# A nanobody against a Campylobacterales HPt domain protein

The starting design is a 114-residue nanobody that sits across a mostly helical face of its target, an HPt domain-containing protein from Campylobacterales. Every structure and binding outcome described here is a computational prediction, not a measurement.

Target, possibly one domain of the protein: MKKELPYFDRCFIEMKEMFNLPDDIFFELNDAFFDIAFQQIELLRTALLQKDMEQLILHSHTLKGSSASLRHLTISNLSSEIEDHAKANEPFDYATAIYTLSQNLATLRSQYMNWKPHRQSTHP

Starting nanobody: QVQLVETGGGLVQPGGSLRLSCTASGFGYPPDYATWYRQAPGKQRELVAVILIEFGRTNYTDSVRGRFTISRDNTKNMVYLQMNSLKPEDTAVYYCNVNLDESWGQGTQVTVSS

Backbone model:
């Protein structure tokens, strides 16, 4: 069985190939992404409790864009699903969708936090 | 259809200054960050500066740190690169980019020569 590269190795290689993105900038952009993204999750939860569809749209849109720009497509696709249903004002299980988004984001951050020190120590 | 238009390039003497401007349109999202890249003849395009819009934080490559300043005007959707103390090594075509989009503009030529 062939071993695949860890997610952040693949992401880093892609960004280097497409944009010649320096290591420290890749780290800085992802650090900032996770700080903002967890704030957006809390804002989505608040918007749902208040039944505020405008805020659901706003915060899902923000997370969709920021994740897409860094090629975190699972996060972007989950955010897009929330945004699309909120815009259409359709019945949808927002609570489950926001929970799923939050869990995927937490897993992604854990992968990043484990990967980052290893990358820095083996590629100074 | 993202569109990026760079302006403000030109010929300057070493030690001189230029201010580059970038307009970006066609995004479905507000930008999270903007970058300036440059490409000298025969070299790979390289990042010069980045601004993280939410935090107002900036970063630069070492070769330009302290000489170049990236900034933006939210009211006009404009990104700028103020370039001071220019050196012949800064000669390149300069490109802006927003949110690391795969689309690139034509760029603007900066030539630093005595």
């Amino acid at each position: 069985m062939k071993k695949e590269l860890p997610y952040f190795d693949r992401c880093f290689i892609e960004m280097k190939e497409m944009f010649n993105l320096p290591d420290d900038i890749f780290f800085e952009l992802n650090d900032a992404f996770f700080d903002i993204a967890f704030q957006q999750i809390e804002l989505l939860r608040t918007a749902l409790l208040q039944k505020d569809m405008e805020q659901l749209i706003l915060h899902s849109h923000t997370l969709k864009g920021s994740s897409a720009s860094l090629r975190h497509l699972t996060i972007s696709n989950l955010s897009s699903e929330i945004e699309d249903h909120a815009k259409a004002n359709e019945p949808f299980d927002y609570a489950t969708a926001i929970y799923t988004l939050s869990q995927n984001l937490a897993t992604l951050r854990s992968q990043y936090m484990n990967w980052k020190p290893h990358r820095q120590s083996t590629h100074p | 259809q993202v569109q990026l238009v760079e302006t403000g390039g030109g010929l300057v003497q070493p030690g001189g200054s230029l201010r580059l401007s970038c307009t970006a349109s066609g995004f479905g999202y507000p930008p999270d960050y903007a970058t300036w890249y440059r490409q000298a003849p025969g070299k790979q395009r390289e990042l010069v500066a980045v601004i993280l819009i939410e935090f107002g934080r900036t970063n630069y490559t070492d070769s330009v740190r302290g000489r170049f300043t990236i900034s933006r005007d939210n009211t006009k959707n404009m990104v700028y690169l103020q370039m001071n103390s220019l050196k012949p090594e800064d000669t390149a075509v300069y490109y802006c980019n927003v949110n690391l989009d795969e689309s690139w503009g034509q760029g603007t030529q900066v030539t630093v020569s005595s």

Residues are numbered sequentially along each chain, not by an antibody scheme. CDR1 lies against target H61, G65, S66 and S69 and reaches L29 and L70. CDR2 follows the target helix bearing I25, E28, L29, A32 and I36. CDR3 and the framework gather around target F19 and the loop after it, with binder Y37 hydrogen-bonding to the F19 backbone.

Each variant is built on the best design so far, the template, and compared with it.

## R57Y+E102W

Binder R57, in CDR2, only grazes target E28, while E102, in CDR3, rests against target M18. With both replaced by aromatics, the variant ranks far worse. Its position on the target cannot be modelled reliably, so there are no new contacts to interpret, and neither substitution can be singled out. The starting design remains the template.

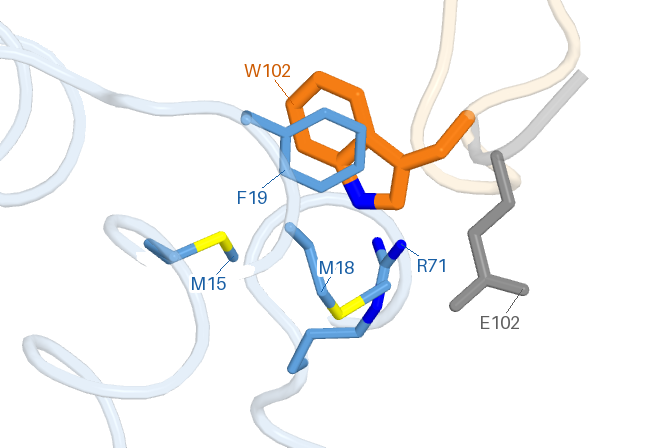
E102W near target M15, M18, F19 and R71, with the variant laid onto the earlier pose, the old side chain gray, the new one orange and target residues blue. In every panel, a dashed line is a polar contact in that particular model; the text counts only contacts that most of the models share.

## F55L

In CDR2, F55 lies over target A32 and I36. Leucine here is predicted to strengthen binding, and F55L enters the template. L55 keeps I36 but gives up A32, so added contact does not explain the gain. A smaller aliphatic side chain may simply settle against this helix more easily than a rigid ring.

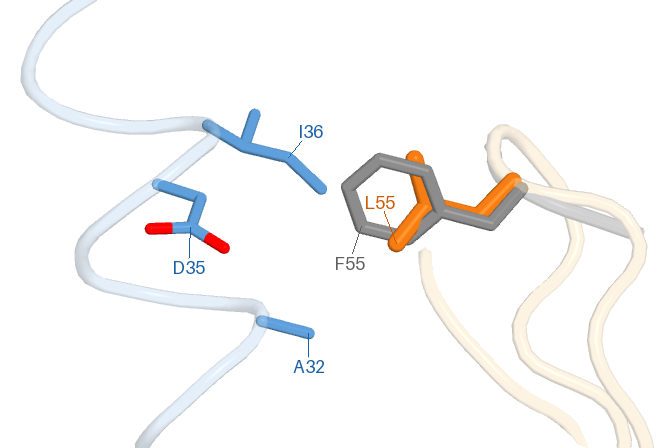
F55L beside target A32, D35 and I36.

## R57Y

In the new template, R57 brushes target E28 and A32. Tyrosine alone ranks far worse and is discarded. Y57 lies against E28 and hydrogen-bonds to it, but binder L52 loses its own contact with that glutamate. Removing a positive charge beside an acidic residue probably costs more than the hydrogen bond returns.

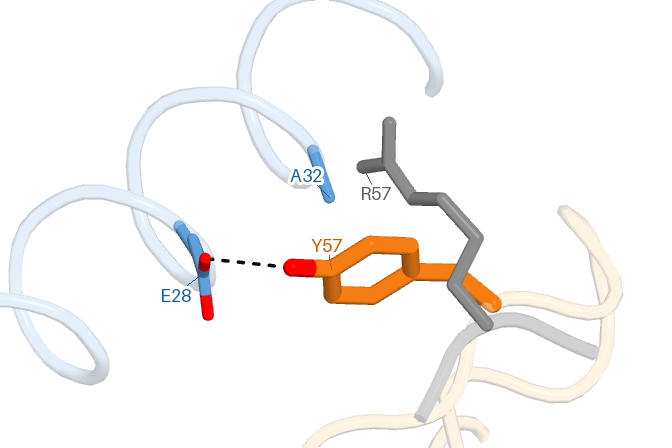
R57Y with target E28 and A32.

## N99Y

N99, in CDR3, sits against target S69. The model predicts that tyrosine greatly weakens binding, so asparagine stays. Y99 actually touches more of the target, spreading over G65, S66 and S69 and making a backbone hydrogen bond with S69. These contacts do not account for the loss, though a large ring may be hard to accommodate where the helix comes so close.

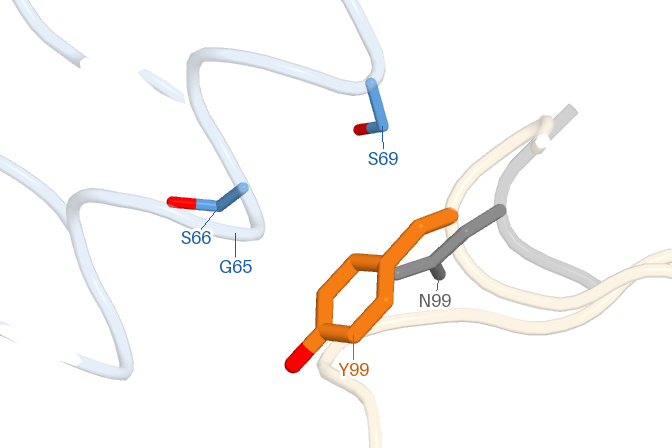
N99Y against target G65, S66 and S69.

## L52V

This substitution shortens CDR2 residue L52, which contacts target E28 and L29. The variant ranks worse and is dropped. V52 meets A32 instead, and although binder Y33 gains contact with target S69, binder N59 loses its hydrogen bond to E28 and binder L100 leaves target L21. Valine may lack the reach to hold the surrounding interface in the same arrangement.

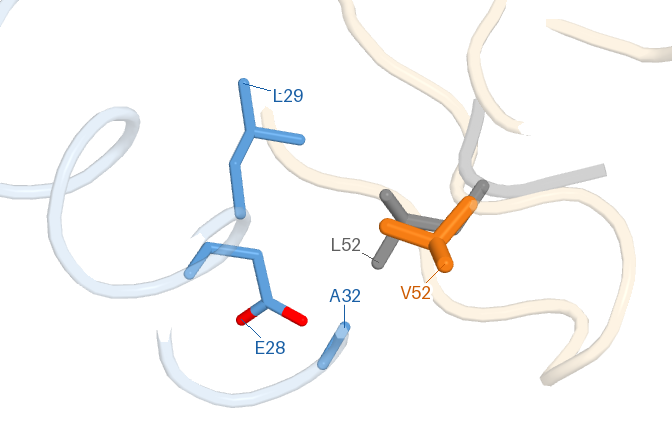
L52V near target E28, L29 and A32.

## L100M+D101Y

In CDR3, L100 nestles among target M15, F19 and L21, while D101 scarcely reaches F19. Together the substitutions are predicted to weaken binding, and neither is kept. M100 retains leucine's partners, Y101 stays peripheral, and binder Y33 gains a hydrogen bond to the target S69 backbone. Nothing in these contacts explains the decline or assigns it to one substitution.

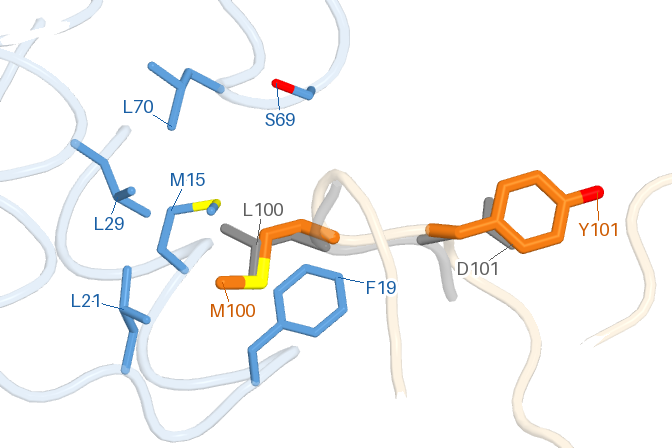
L100M+D101Y with target M15, F19, L21, L29, S69 and L70.

## E54F+N99L

CDR2 residue E54 makes glancing contact with target I36, and N99 adjoins target S69. Making both hydrophobic gives a variant that ranks far worse, leaving the template unchanged. F54 only skims target T62, and L99 trades S69 for F19. Binder Y33 gains contact with S69, but binder G28 loses its backbone hydrogen bond to target H61, binder Y29 leaves target G65, and binder L100 leaves target L21. Such scattered losses suggest a shifted pose, which either substitution could cause.

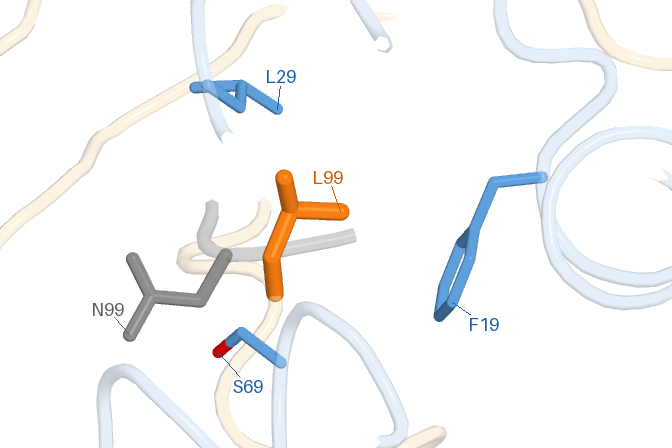
N99L with target F19, L29 and S69.

## L55W+N59F

Both positions are in CDR2: L55 touches target I36, and N59 lies against target I25 while hydrogen-bonding to E28. Predicted binding is much weaker with the two aromatics, and the pair is set aside. W55 still meets I36, while F59 moves onto E28 and L29 without the hydrogen bond. Binder V50 loses target I25, and CDR1 lets go of target H61 and G65, although binder Y33 picks up S66 and S69. The combined bulk plausibly nudges the nanobody out of position.

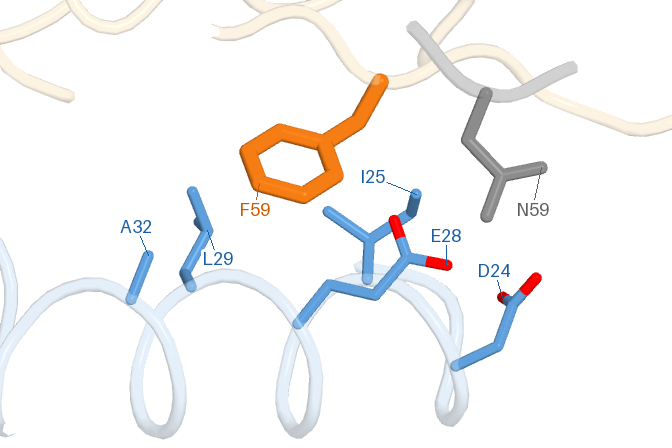
N59F beside target D24, I25, E28, L29 and A32.

## E102W

In the current template, E102 contacts target M18 and forms a salt bridge with target R71. Tryptophan by itself ranks worse, so glutamate is retained. W102 lies against both residues, but its neutral ring cannot form the ion pair, which is the likely cost.

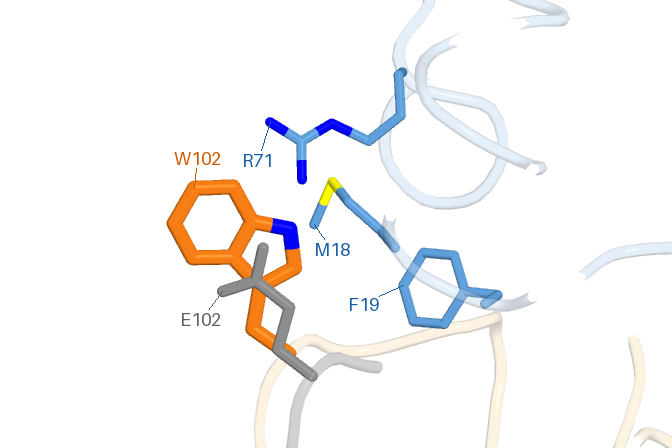
E102W with target M18, F19 and R71.

## D32F+Y33F

In CDR1, D32 touches target S66, while Y33 contacts target L29 and hydrogen-bonds to S69. The double phenylalanine variant ranks better and becomes the template, carrying F55L with it.

Binder F32 keeps S66 and reaches a hydrophobic patch formed by target A32, F33, I36 and L70. Binder F33 gives up the hydrogen bond and lies against target L29 and L70, while binder L52 gains target A32. Covering this nonpolar surface with rings in place of a carboxylate and a hydroxyl is the probable benefit. The larger change in contacts is at binder position 32, but neither substitution is tested alone, so the credit belongs to the pair.

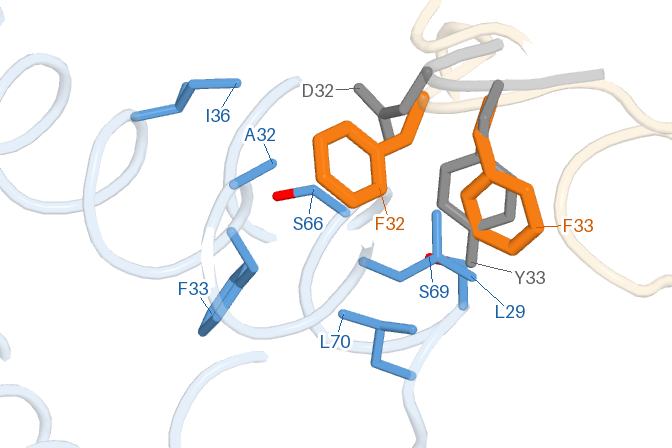
D32F+Y33F among target L29, A32, F33, I36, S66, S69 and L70.

## R57K+N99D

R57 now forms a salt bridge with target E28, and N99 still rests on target S69. With lysine and aspartate in their places, the ranking is essentially unchanged, and the template stands. K57 preserves the salt bridge and D99 the S69 contact, although binder L55 slips off target I36. Keeping the charge at 57 and the size at 99 may be enough.

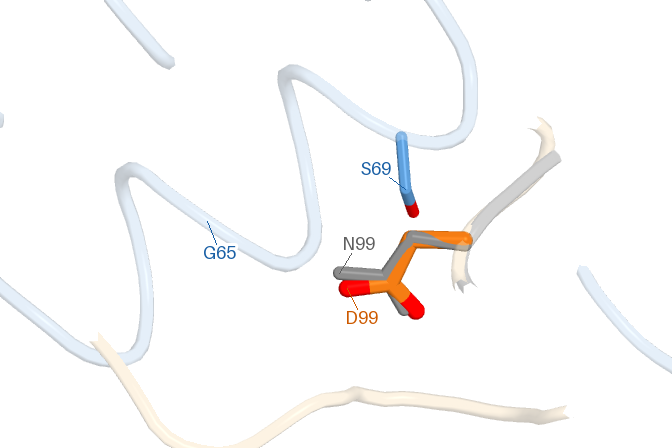
N99D near target G65 and S69.

## N99D

Here aspartate alone replaces the asparagine beside target S69. This variant ranks about level with the template and is not adopted. D99 makes the same contact. Given the outcomes with tyrosine and, less conclusively, leucine, a compact polar side chain seems to matter more here than its charge.

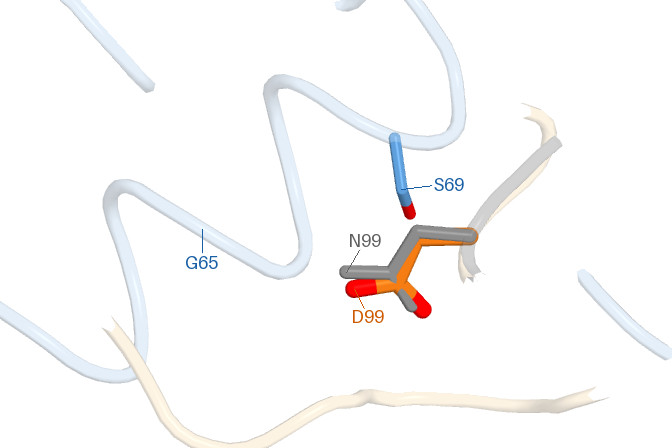
The single substitution N99D beside target G65 and S69.

## G28T

G28, in CDR1, makes a backbone hydrogen bond to target H61. Threonine leaves predicted binding about where it was, and glycine stays. T28 has no persistent contact with the target, which suggests that this hydrogen bond contributes little in the present template.

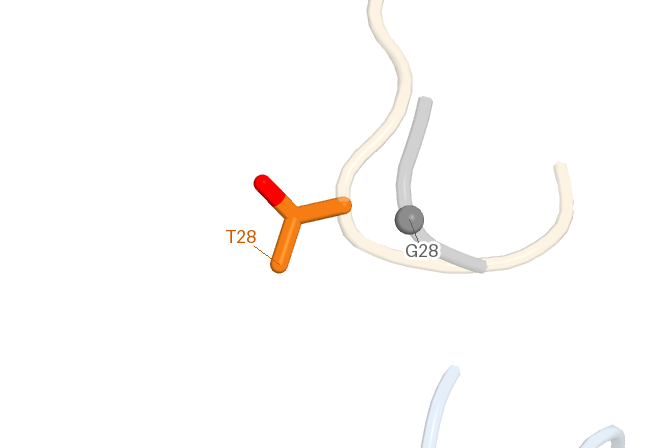
G28T, with no target residue close enough to be drawn.

## L100I

This substitution moves the branch point of L100, the side chain lodged among target M15, F19 and L21. Isoleucine is predicted to weaken binding and is not carried forward. I100 holds F19 and L21 but loses M15. Since the earlier methionine variant, paired with D101Y, kept these partners and also ranked worse, the exact shape of leucine may count as well as its reach.

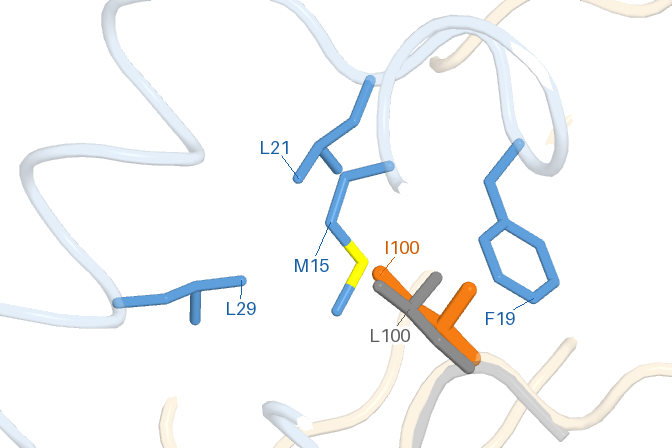
L100I with target M15, F19, L21 and L29.

## L100D

Aspartate puts a charge in place of the same leucine, among target M15, F19 and L21. The result ranks worse, and L100 remains. D100 touches only F19, binder F33 loses target L70, and binder Y37 loses its hydrogen bond to the F19 backbone. A short carboxylate presumably fills this oily cluster poorly and is costly to strip of water.

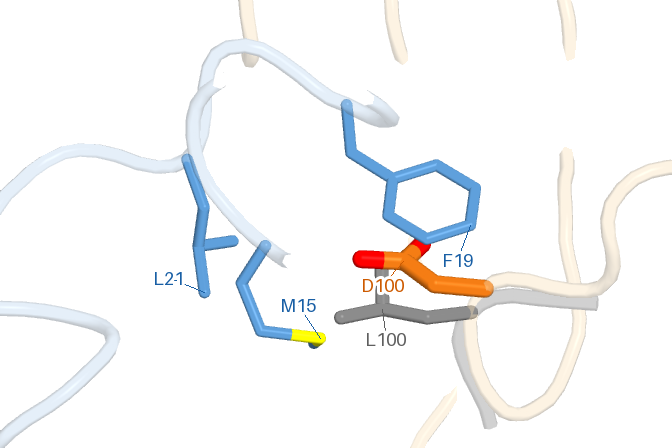
L100D with target M15, F19 and L21.

## Y29F+R57K

Binder Y29, in CDR1, lies along target K64, G65 and A68, while R57 pairs with target E28. The two conservative substitutions make no appreciable difference to the ranking, and the template is kept. K57 again maintains the salt bridge, but F29 leaves tyrosine's partners and merely brushes target H61. This edge of the interface appears forgiving.

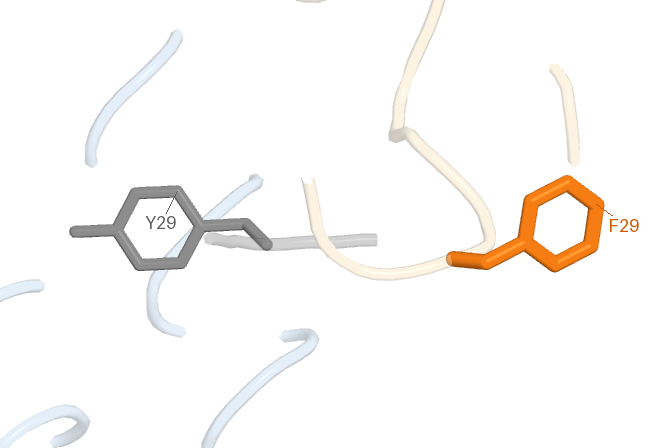
Y29F, with the old binder laid onto the new pose and no target residue close enough to be drawn.

## D101L

D101 has only a marginal contact with target F19. With leucine there, the variant ranks much like the template and does not replace it. L101 is just as peripheral, so its hydrophobic side chain probably finds little to bury.

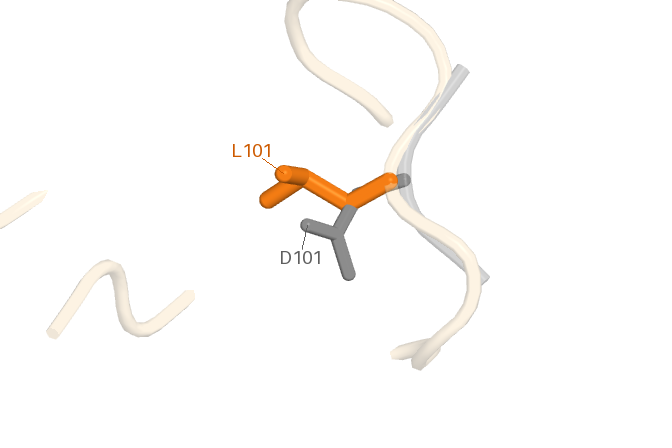
D101L, with no target residue close enough to be drawn.

## The final design

The best design combines D32F+Y33F+F55L. It ranks far better than the starting nanobody, and its interface is predicted with confidence.

Final nanobody: QVQLVETGGGLVQPGGSLRLSCTASGFGYPPFFATWYRQAPGKQRELVAVILIELGRTNYTDSVRGRFTISRDNTKNMVYLQMNSLKPEDTAVYYCNVNLDESWGQGTQVTVSS

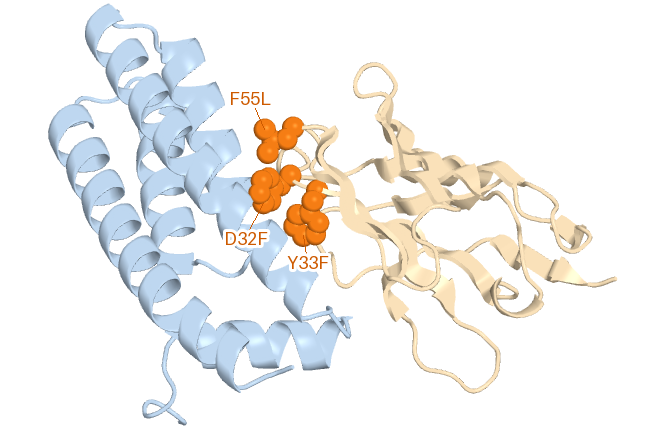
The whole final complex, with the target pale blue, the binder pale orange and the side chains that differ from the start as orange spheres.

## What this target wants from a binder

The predictions favor nonpolar side chains fitted to two hydrophobic patches. Over target L29, A32, F33, I36 and L70, they favor phenylalanines together at binder 32 and 33, flanked by leucines at 52 and 55. Among target M15, F19 and L21, they favor leucine at binder 100. Framework residues Y37, Q44, R45, L47 and W104 also hold the target stretch from F19 to I25, though their importance is untested.

Around these patches, the models prefer arginine or lysine at binder 57 facing target E28, glutamate at 102 near target M18 and R71, and asparagine or aspartate at 99 against target S69. Binder positions 28, 29 and 101 appear more tolerant.

The predictions argue against shortening binder L52, reshaping or charging L100, placing aromatics at 57, 99 or 102, and enlarging 55 and 59 together. Extra contacts alone are a poor guide: aromatics are favored where they cover nonpolar surface, and fare badly where they displace a suitable polar partner.